Interviewer: The target is a WYL domain-containing protein from Pseudomonadota: MNARRKIRLAYQDGSGSTSQRVVRPLGCFFWGQVWTLAAWCELRNDFRSFRIDRISSVNVLDAPIKNEPDKSLAQFLRKAGAPHL

The starting design is a 76-residue minibinder: MTQQEYGNKGEEIMKSSDSEKTKLSKLRVLARQFLEEEFAEAGLPISEEELNKYVEMLARSMRRGAHKLYKLIFNN

Computed backbone of the complex, before any changes:
Amino acid sequence: MNARRKIRLAYQDGSGSTSQRVVRPLGCFFWGQVWTLAAWCELRNDFRSFRIDRISSVNVLDAPIKNEPDKSLAQFLRKAGAPHL
Amino acid sequence: MTQQEYGNKGEEIMKSSDSEKTKLSKLRVLARQFLEEEFAEAGLPISEEELNKYVEMLARSMRRGAHKLYKLIFNN
């Protein structure tokens, strides 16, 4: 229970199609009218913010997450402090 | 502290009988501990000003109900 774990998301894009995403979850944030899950997306090899209202299921995976500073919440926040939108 | 532990501790604060002012104060302390650990683990320096900004963001998200989302994501 104390180990960080990857999760698999069933995520609905704007077209209505659902796909599976394996991510390193970082945190949940409120952006005025919408909630997002900040994560490192393994497929994209980059940070993403997933709209919570578009996630239809979540599965916690058994695979532990190695400590990778470049994929951390701290790094996400540092990058999000730069120009965005 | 893990995101699951952060969520669990946030839930404890939100479910308490404390005033809303006291809850927010405790949420700020919790968020600061979580962020200090995250920045230290990442090896990234952070100014007090920048840290306080992220602390406010995390604490306000938790007050808005982020603990429910952490529970949904990690504890189901």
């Amino acid at each position: 229970m104390n180990a960080r774990r990857k999760i698999r998301l069933a995520y609905q894009d704007g077209s209505g199609s659902t796909s599976q995403r394996v991510v390193r979850p970082l945190g949940c944030f409120f952006w005025g009218q919408v909630w997002t899950l900040a994560a490192w997306c393994e497929l994209r090899n980059d940070f993403r913010s997933f709209r919570i209202d578009r996630i239809s299921s979540v599965n916690v995976l058994d695979a532990p997450i190695k400590n990778e500073p470049d994929k951390s919440l701290a790094q996400f926040l540092r990058k999000a402090g730069a120009p965005h939108l | 502290m893990t995101q699951q532990e952060y969520g669990n501790k946030g839930e404890e604060i939100m479910k308490s009988s404390d005033s809303e002012k006291t809850k927010l104060s405790k949420l700020r302390v919790l968020a600061r501990q979580f962020l200090e650990e995250e920045f230290a683990e990442a090896g990234l320096p952070i100014s007090e000003e920048e840290l306080n900004k992220y602390v406010e963001m995390l604490a306000r998200s938790m007050r808005r109900g982020a603990h429910k989302l952490y529970k949904l994501i990690f504890n189901n």

Where do they meet?

Designer: Binder helices 3 and 4 cover target strands bearing C28, F29, F30, W31 and W35. Helix 2, the following loop and part of helix 3 meet the target helix carrying L73, A74, L77 and R78. Binder glutamates pair with target R4 and R78. All structures and effects here come from computation, not experiment.

Interviewer: What do E38Q and A42Q do in helix 2?

Designer: Predicted affinity decreases. Q42 gains a hydrogen bond to target N67, but neutral Q38 gives up the salt bridge to target R4 and only grazes L73. Either mutation could be responsible, and the start remains the baseline.

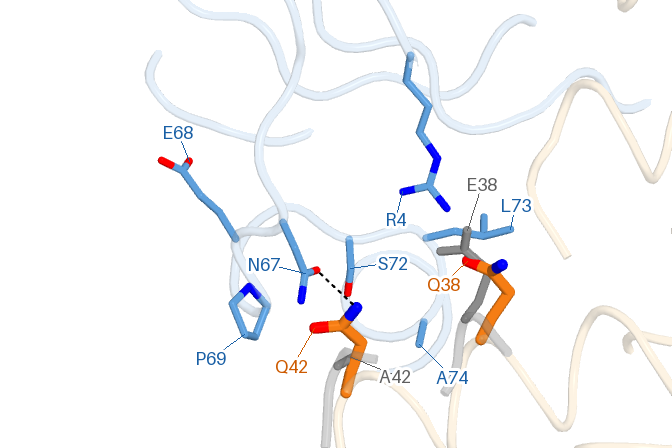
E38Q and A42Q near target R4, N67 and L73, with old side chains gray, new ones orange and target residues blue. Dashes in these pictures mark polar contacts in a single prediction; only those that persist from model to model count as bonds in the text.

Interviewer: And Y54I in helix 3 with L69A in helix 4?

Designer: This mutant is a poorer predicted binder. Isoleucine cannot make tyrosine's hydrogen bond to the target's L77 backbone, while alanine keeps target W35 but no longer reaches C28 or I52. The pose also shifts.

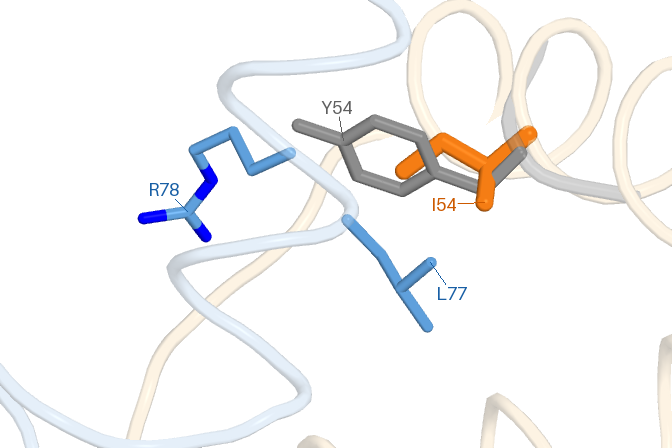
Y54I beside target L77 and R78, with the old binder laid onto the new pose.

Interviewer: What about Q3F in helix 1 and L44F in the loop?

Designer: The predicted effect is negative. Both rings find contacts, but position 3 loses its hydrogen bonds to the backbone of target P25 and L26. Binder P45 and E50 also release target R78, perhaps because F44 crowds it.

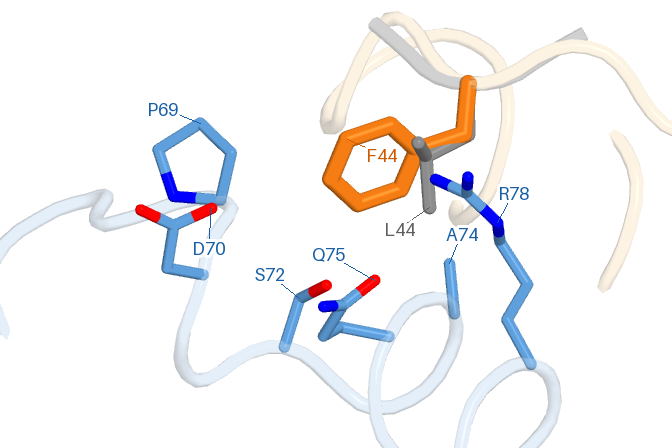
L44F among target P69, A74, Q75 and R78.

Interviewer: F34M in helix 2, with N76W at the binder's tail?

Designer: Predicted affinity falls. Flexible methionine only brushes target L73, where the ring rested, and position 76 makes no lasting contact either way. Thinner packing is a plausible cause.

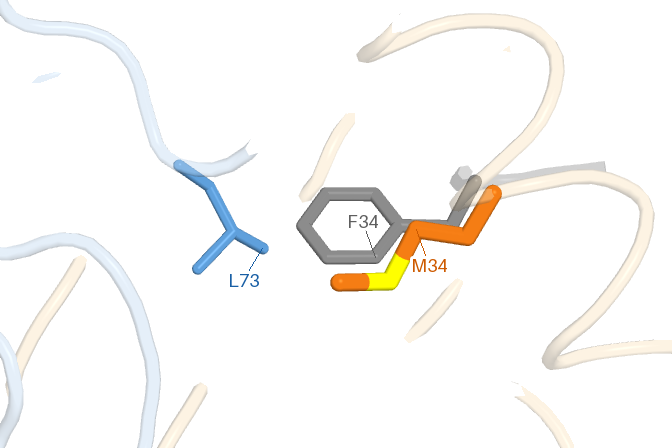
F34M next to target L73.

Interviewer: How about E5K in helix 1 and E48D in helix 3?

Designer: Predicted affinity increases, and this becomes the baseline. Binder E5 only grazed target N2, and neither new residue steadily touches the target, so the contacts don't explain the result.

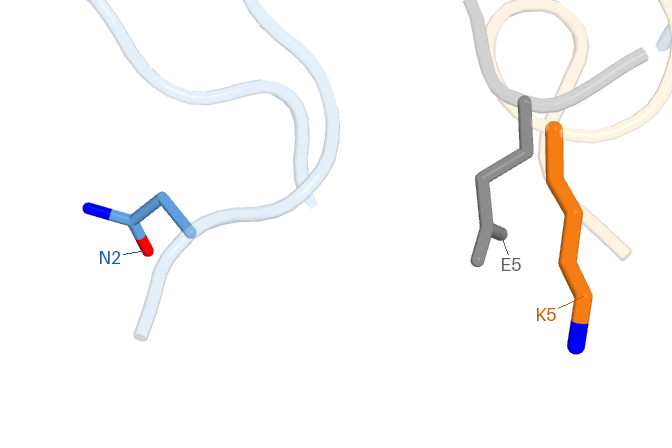
E5K near target N2.

Interviewer: What happens with L58K in helix 3 and L69H?

Designer: They give a predicted loss. K58 scarcely reaches target F29, and H69 keeps target I52 but loses C28 and W35. Polar side chains may suit these greasy surfaces poorly.

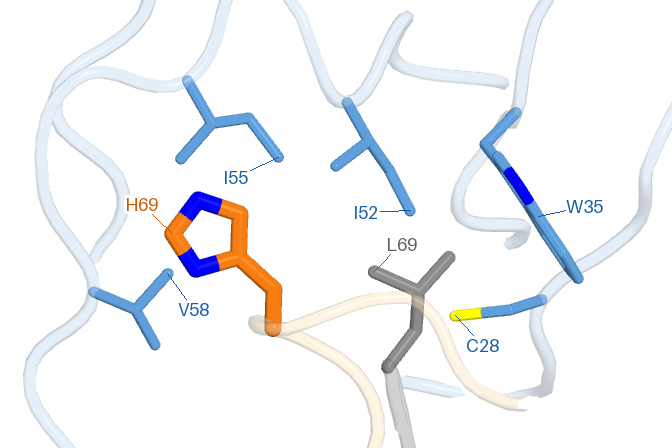
L69H beside target C28, W35 and I52.

Interviewer: And A42E with L58F?

Designer: Predicted affinity decreases. Yet E42 adds a hydrogen bond to target S72, and F58 extends from target F29 to L73 and L77. Binder T2 leaves target R4, but the contacts offer no clear explanation.

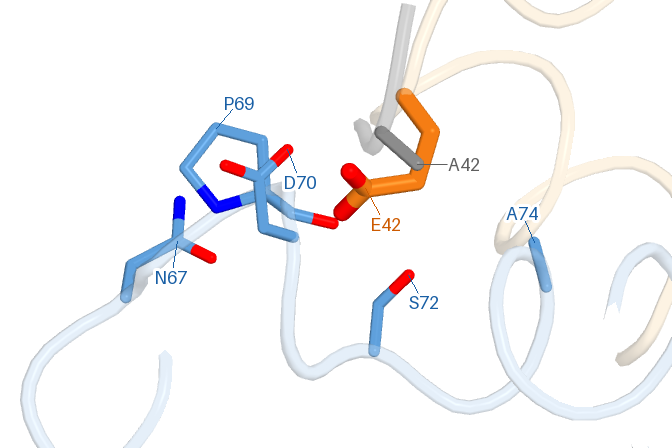
A42E near target P69, S72 and A74.

Interviewer: What of L44V with Y70I in helix 4?

Designer: Predicted affinity falls sharply. Valine retains target A74 and Q75, whereas I70 loses target G27 and the hydrogen bond to the C28 backbone. That points toward the missing tyrosine, though the pairing prevents a firm conclusion.

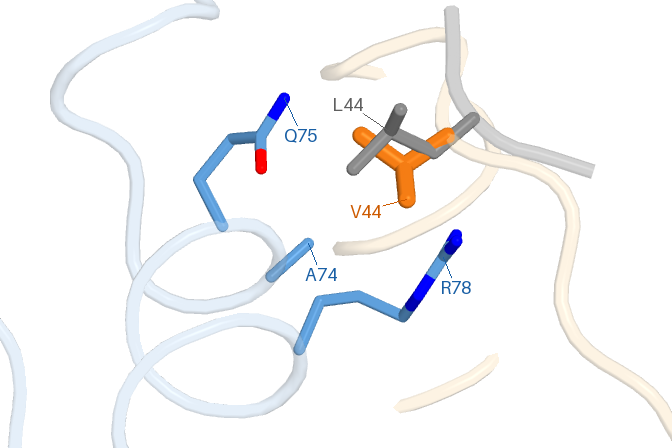
L44V against target A74, Q75 and R78.

Interviewer: How does E38D fare with L69S?

Designer: Predicted affinity is essentially unchanged, so the baseline stays. D38 trades the salt bridge with target R4 for a hydrogen bond to the A74 backbone, and S69 keeps only target C28. Apparently neither that bridge nor the leucine is indispensable.

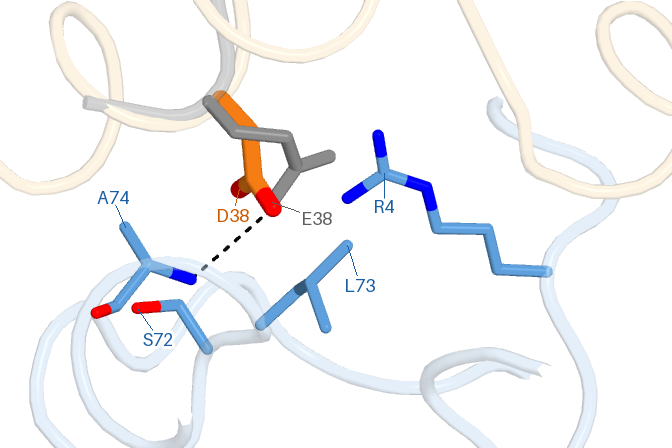
E38D near target R4, L73 and A74.

Interviewer: And Y54F with A66V in helix 4?

Designer: The predicted effect is neutral, and neither is kept. F54 still lies against target L77 without the hydrogen bond, suggesting the ring matters more than the hydroxyl. V66 leaves target W35, while binder H67 picks it up.

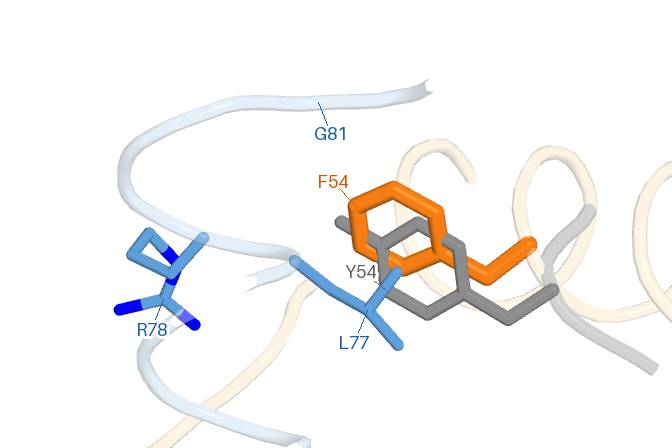
Y54F beside target L77 and R78.

Interviewer: What about E41D in helix 2 and M57Q in helix 3?

Designer: Predicted affinity holds about level, leaving the baseline in place. The shorter D41 loses the salt bridge to target R4, while Q57 covers target F29 and W31 as methionine did. Position 57 seems to accept a polar tip.

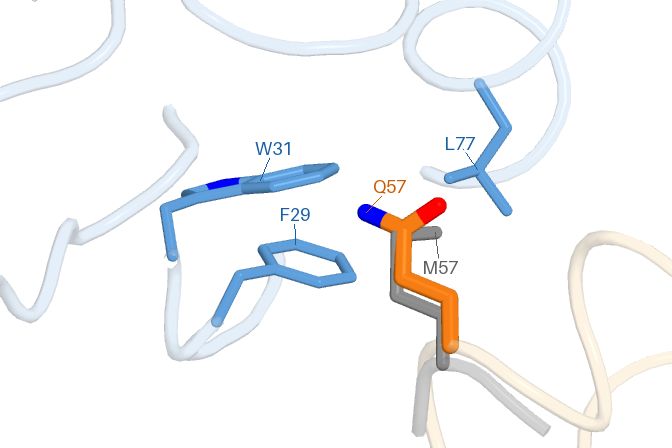
M57Q against target F29 and W31.

Interviewer: And M57R with S61D, both in helix 3?

Designer: This is a better predicted binder and the new baseline. R57 exchanges packing against target F29 and W31 for a hydrogen bond to the F30 backbone. D61 keeps serine's bond to that backbone and nestles against F29, F30 and W35. Satisfying the strand's backbone groups may help, though neither mutation can be credited alone.

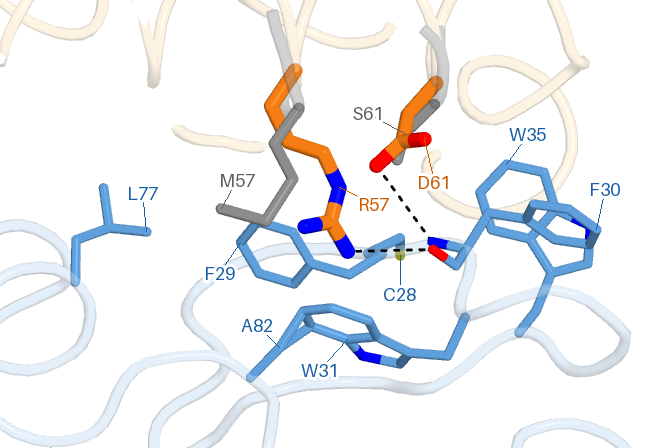
M57R and S61D around target F29, F30, W31 and W35.

Interviewer: What do F39L in helix 2 and F74L in helix 4 do?

Designer: They bring a large predicted loss, with no reliable binding arrangement. The rings rested on target A74 and P25, respectively. Smaller leucines may underfill those spots or unsettle the binder's fold.

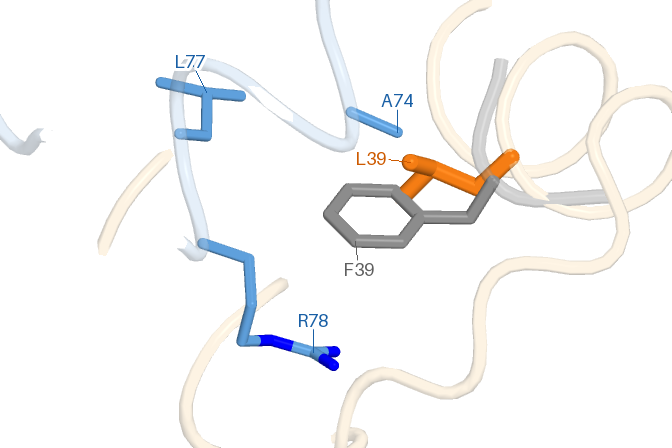
F39L near target A74, L77 and R78, laid onto the earlier design's pose.

Interviewer: How about E41R and L44K?

Designer: The predicted effect is negative. K44 gains a salt bridge with target D70 and a hydrogen bond to Q75, but leaves A74. R41 puts positive charge beside target R4, so repulsion plausibly replaces attraction.

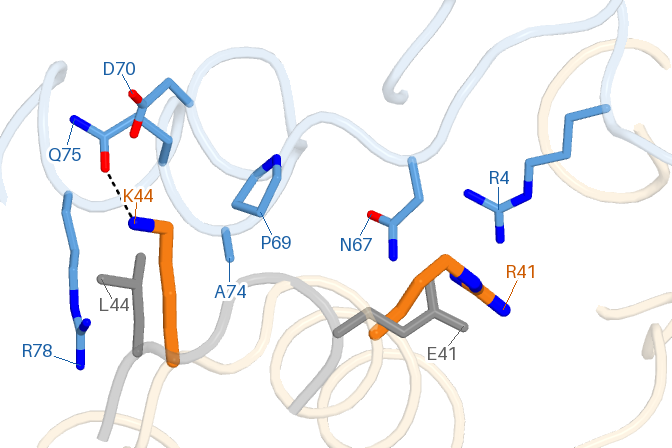
E41R and L44K near target R4, D70 and Q75.

Interviewer: And Q3W with E50I in helix 3?

Designer: Predicted affinity decreases steeply. W3 loses glutamine's hydrogen bonds to target R4 and the L26 backbone. I50 cannot form the salt bridge with target R78, and binder P45 loses its bond there too. Hydrophobic residues seem poor substitutes for these polar links.

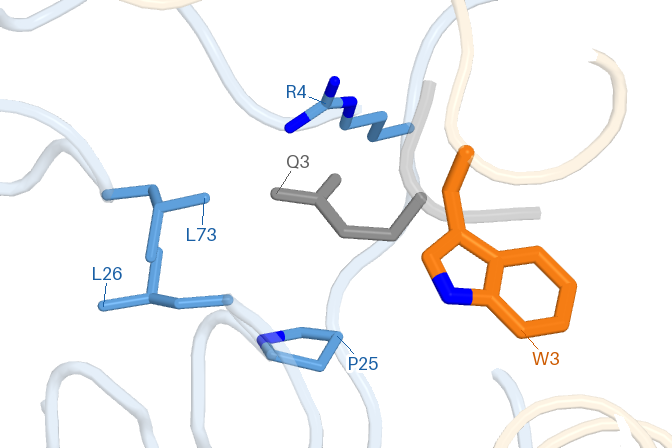
Q3W near target R4, P25 and L26.

Interviewer: What about F39N with L72I in helix 4?

Designer: This is a much poorer predicted binder, and its placement is uncertain. Binder L72 had no lasting target contact, while F39 covered target A74. Both mutants lacking that ring fare badly, which suggests it matters, although each carries another mutation.

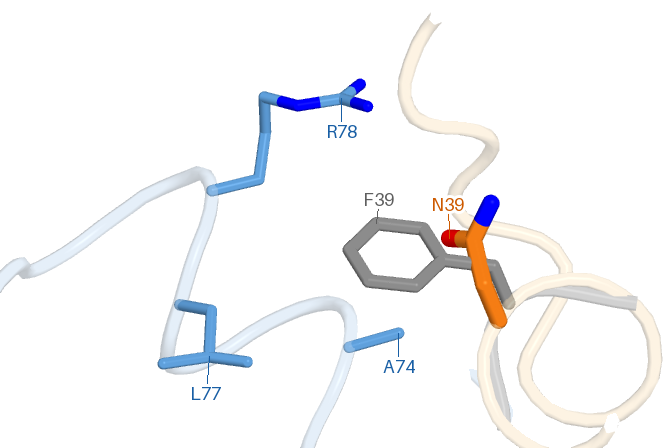
F39N near target A74, L77 and R78, laid onto the earlier design's pose.

Interviewer: And A42I with Y54N?

Designer: Predicted affinity falls a long way, and no dependable pose emerges. Asparagine removes the ring from target L77, while isoleucine adds bulk where alanine skimmed target P69, S72 and A74. Either could disturb the fit.

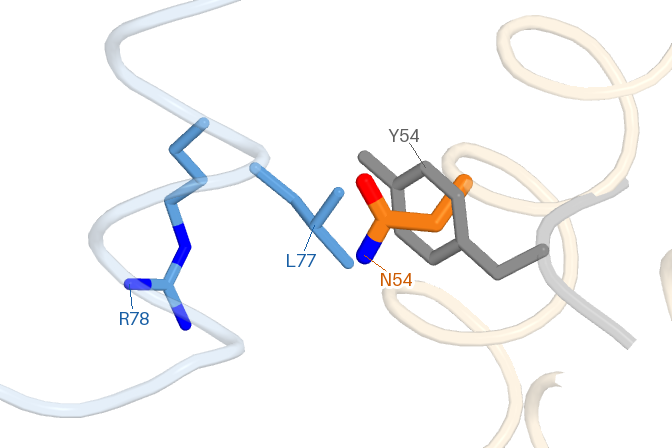
Y54N beside target L77 and R78.

Interviewer: What happens with M1K at the binder's N terminus and E38L?

Designer: The predicted loss is large, with no trustworthy pose. Leucine removes an acid that paired with target R4, and lysine adds positive charge where methionine brushed that arginine. The charge balance may suffer, but that is only an inference.

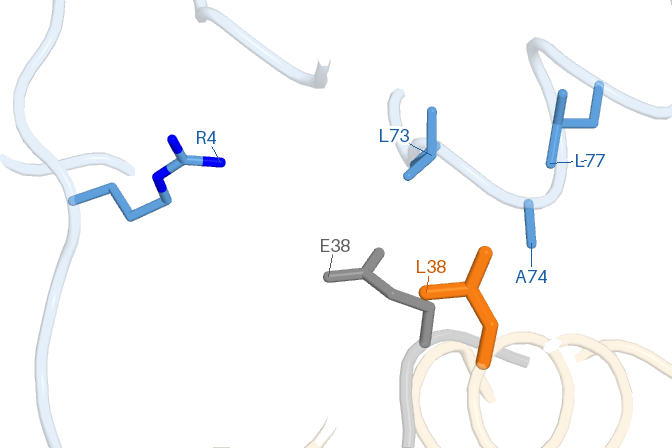
E38L near target R4, L73 and A74.

Interviewer: Which design comes out best overall?

Designer: The one carrying E5K, E48D, M57R and S61D. It is a far better predicted binder than the start, with a confidently modelled interface: MTQQKYGNKGEEIMKSSDSEKTKLSKLRVLARQFLEEEFAEAGLPISDEELNKYVERLARDMRRGAHKLYKLIFNN

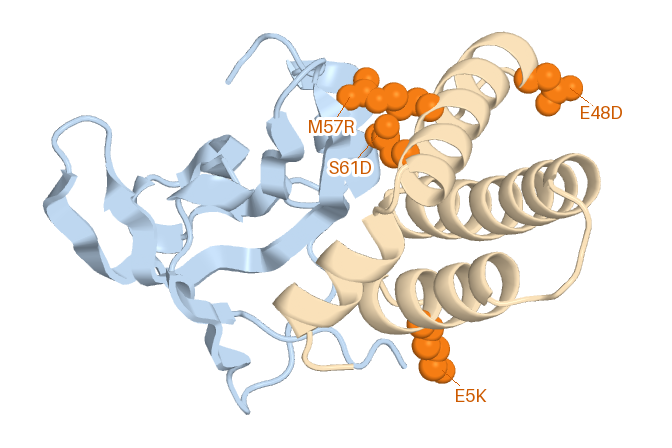
The final complex, with the target pale blue, the binder pale orange and the changed side chains as orange spheres.

Interviewer: So what does this target want from a binder?

Designer: The predictions favor backbone hydrogen bonds along the target's strands: binder Q3 to L26, Y70 to C28, and R57 and D61 to F30. They favor aromatic rings at binder positions 34, 39 and 54 against target L73, A74 and L77, and at 74 against P25. Leucine suits binder positions 44 and 58, and small alanine suits 42.

Acids are favored at binder 50, facing target R78, and at 38 and 41, near target R4, although those last positions tolerate aspartate. The predictions argue against positive charge near R4, large aromatics at binder 3, and trading interface rings for smaller side chains. Because the mutations come in pairs, each single-position preference remains an inference.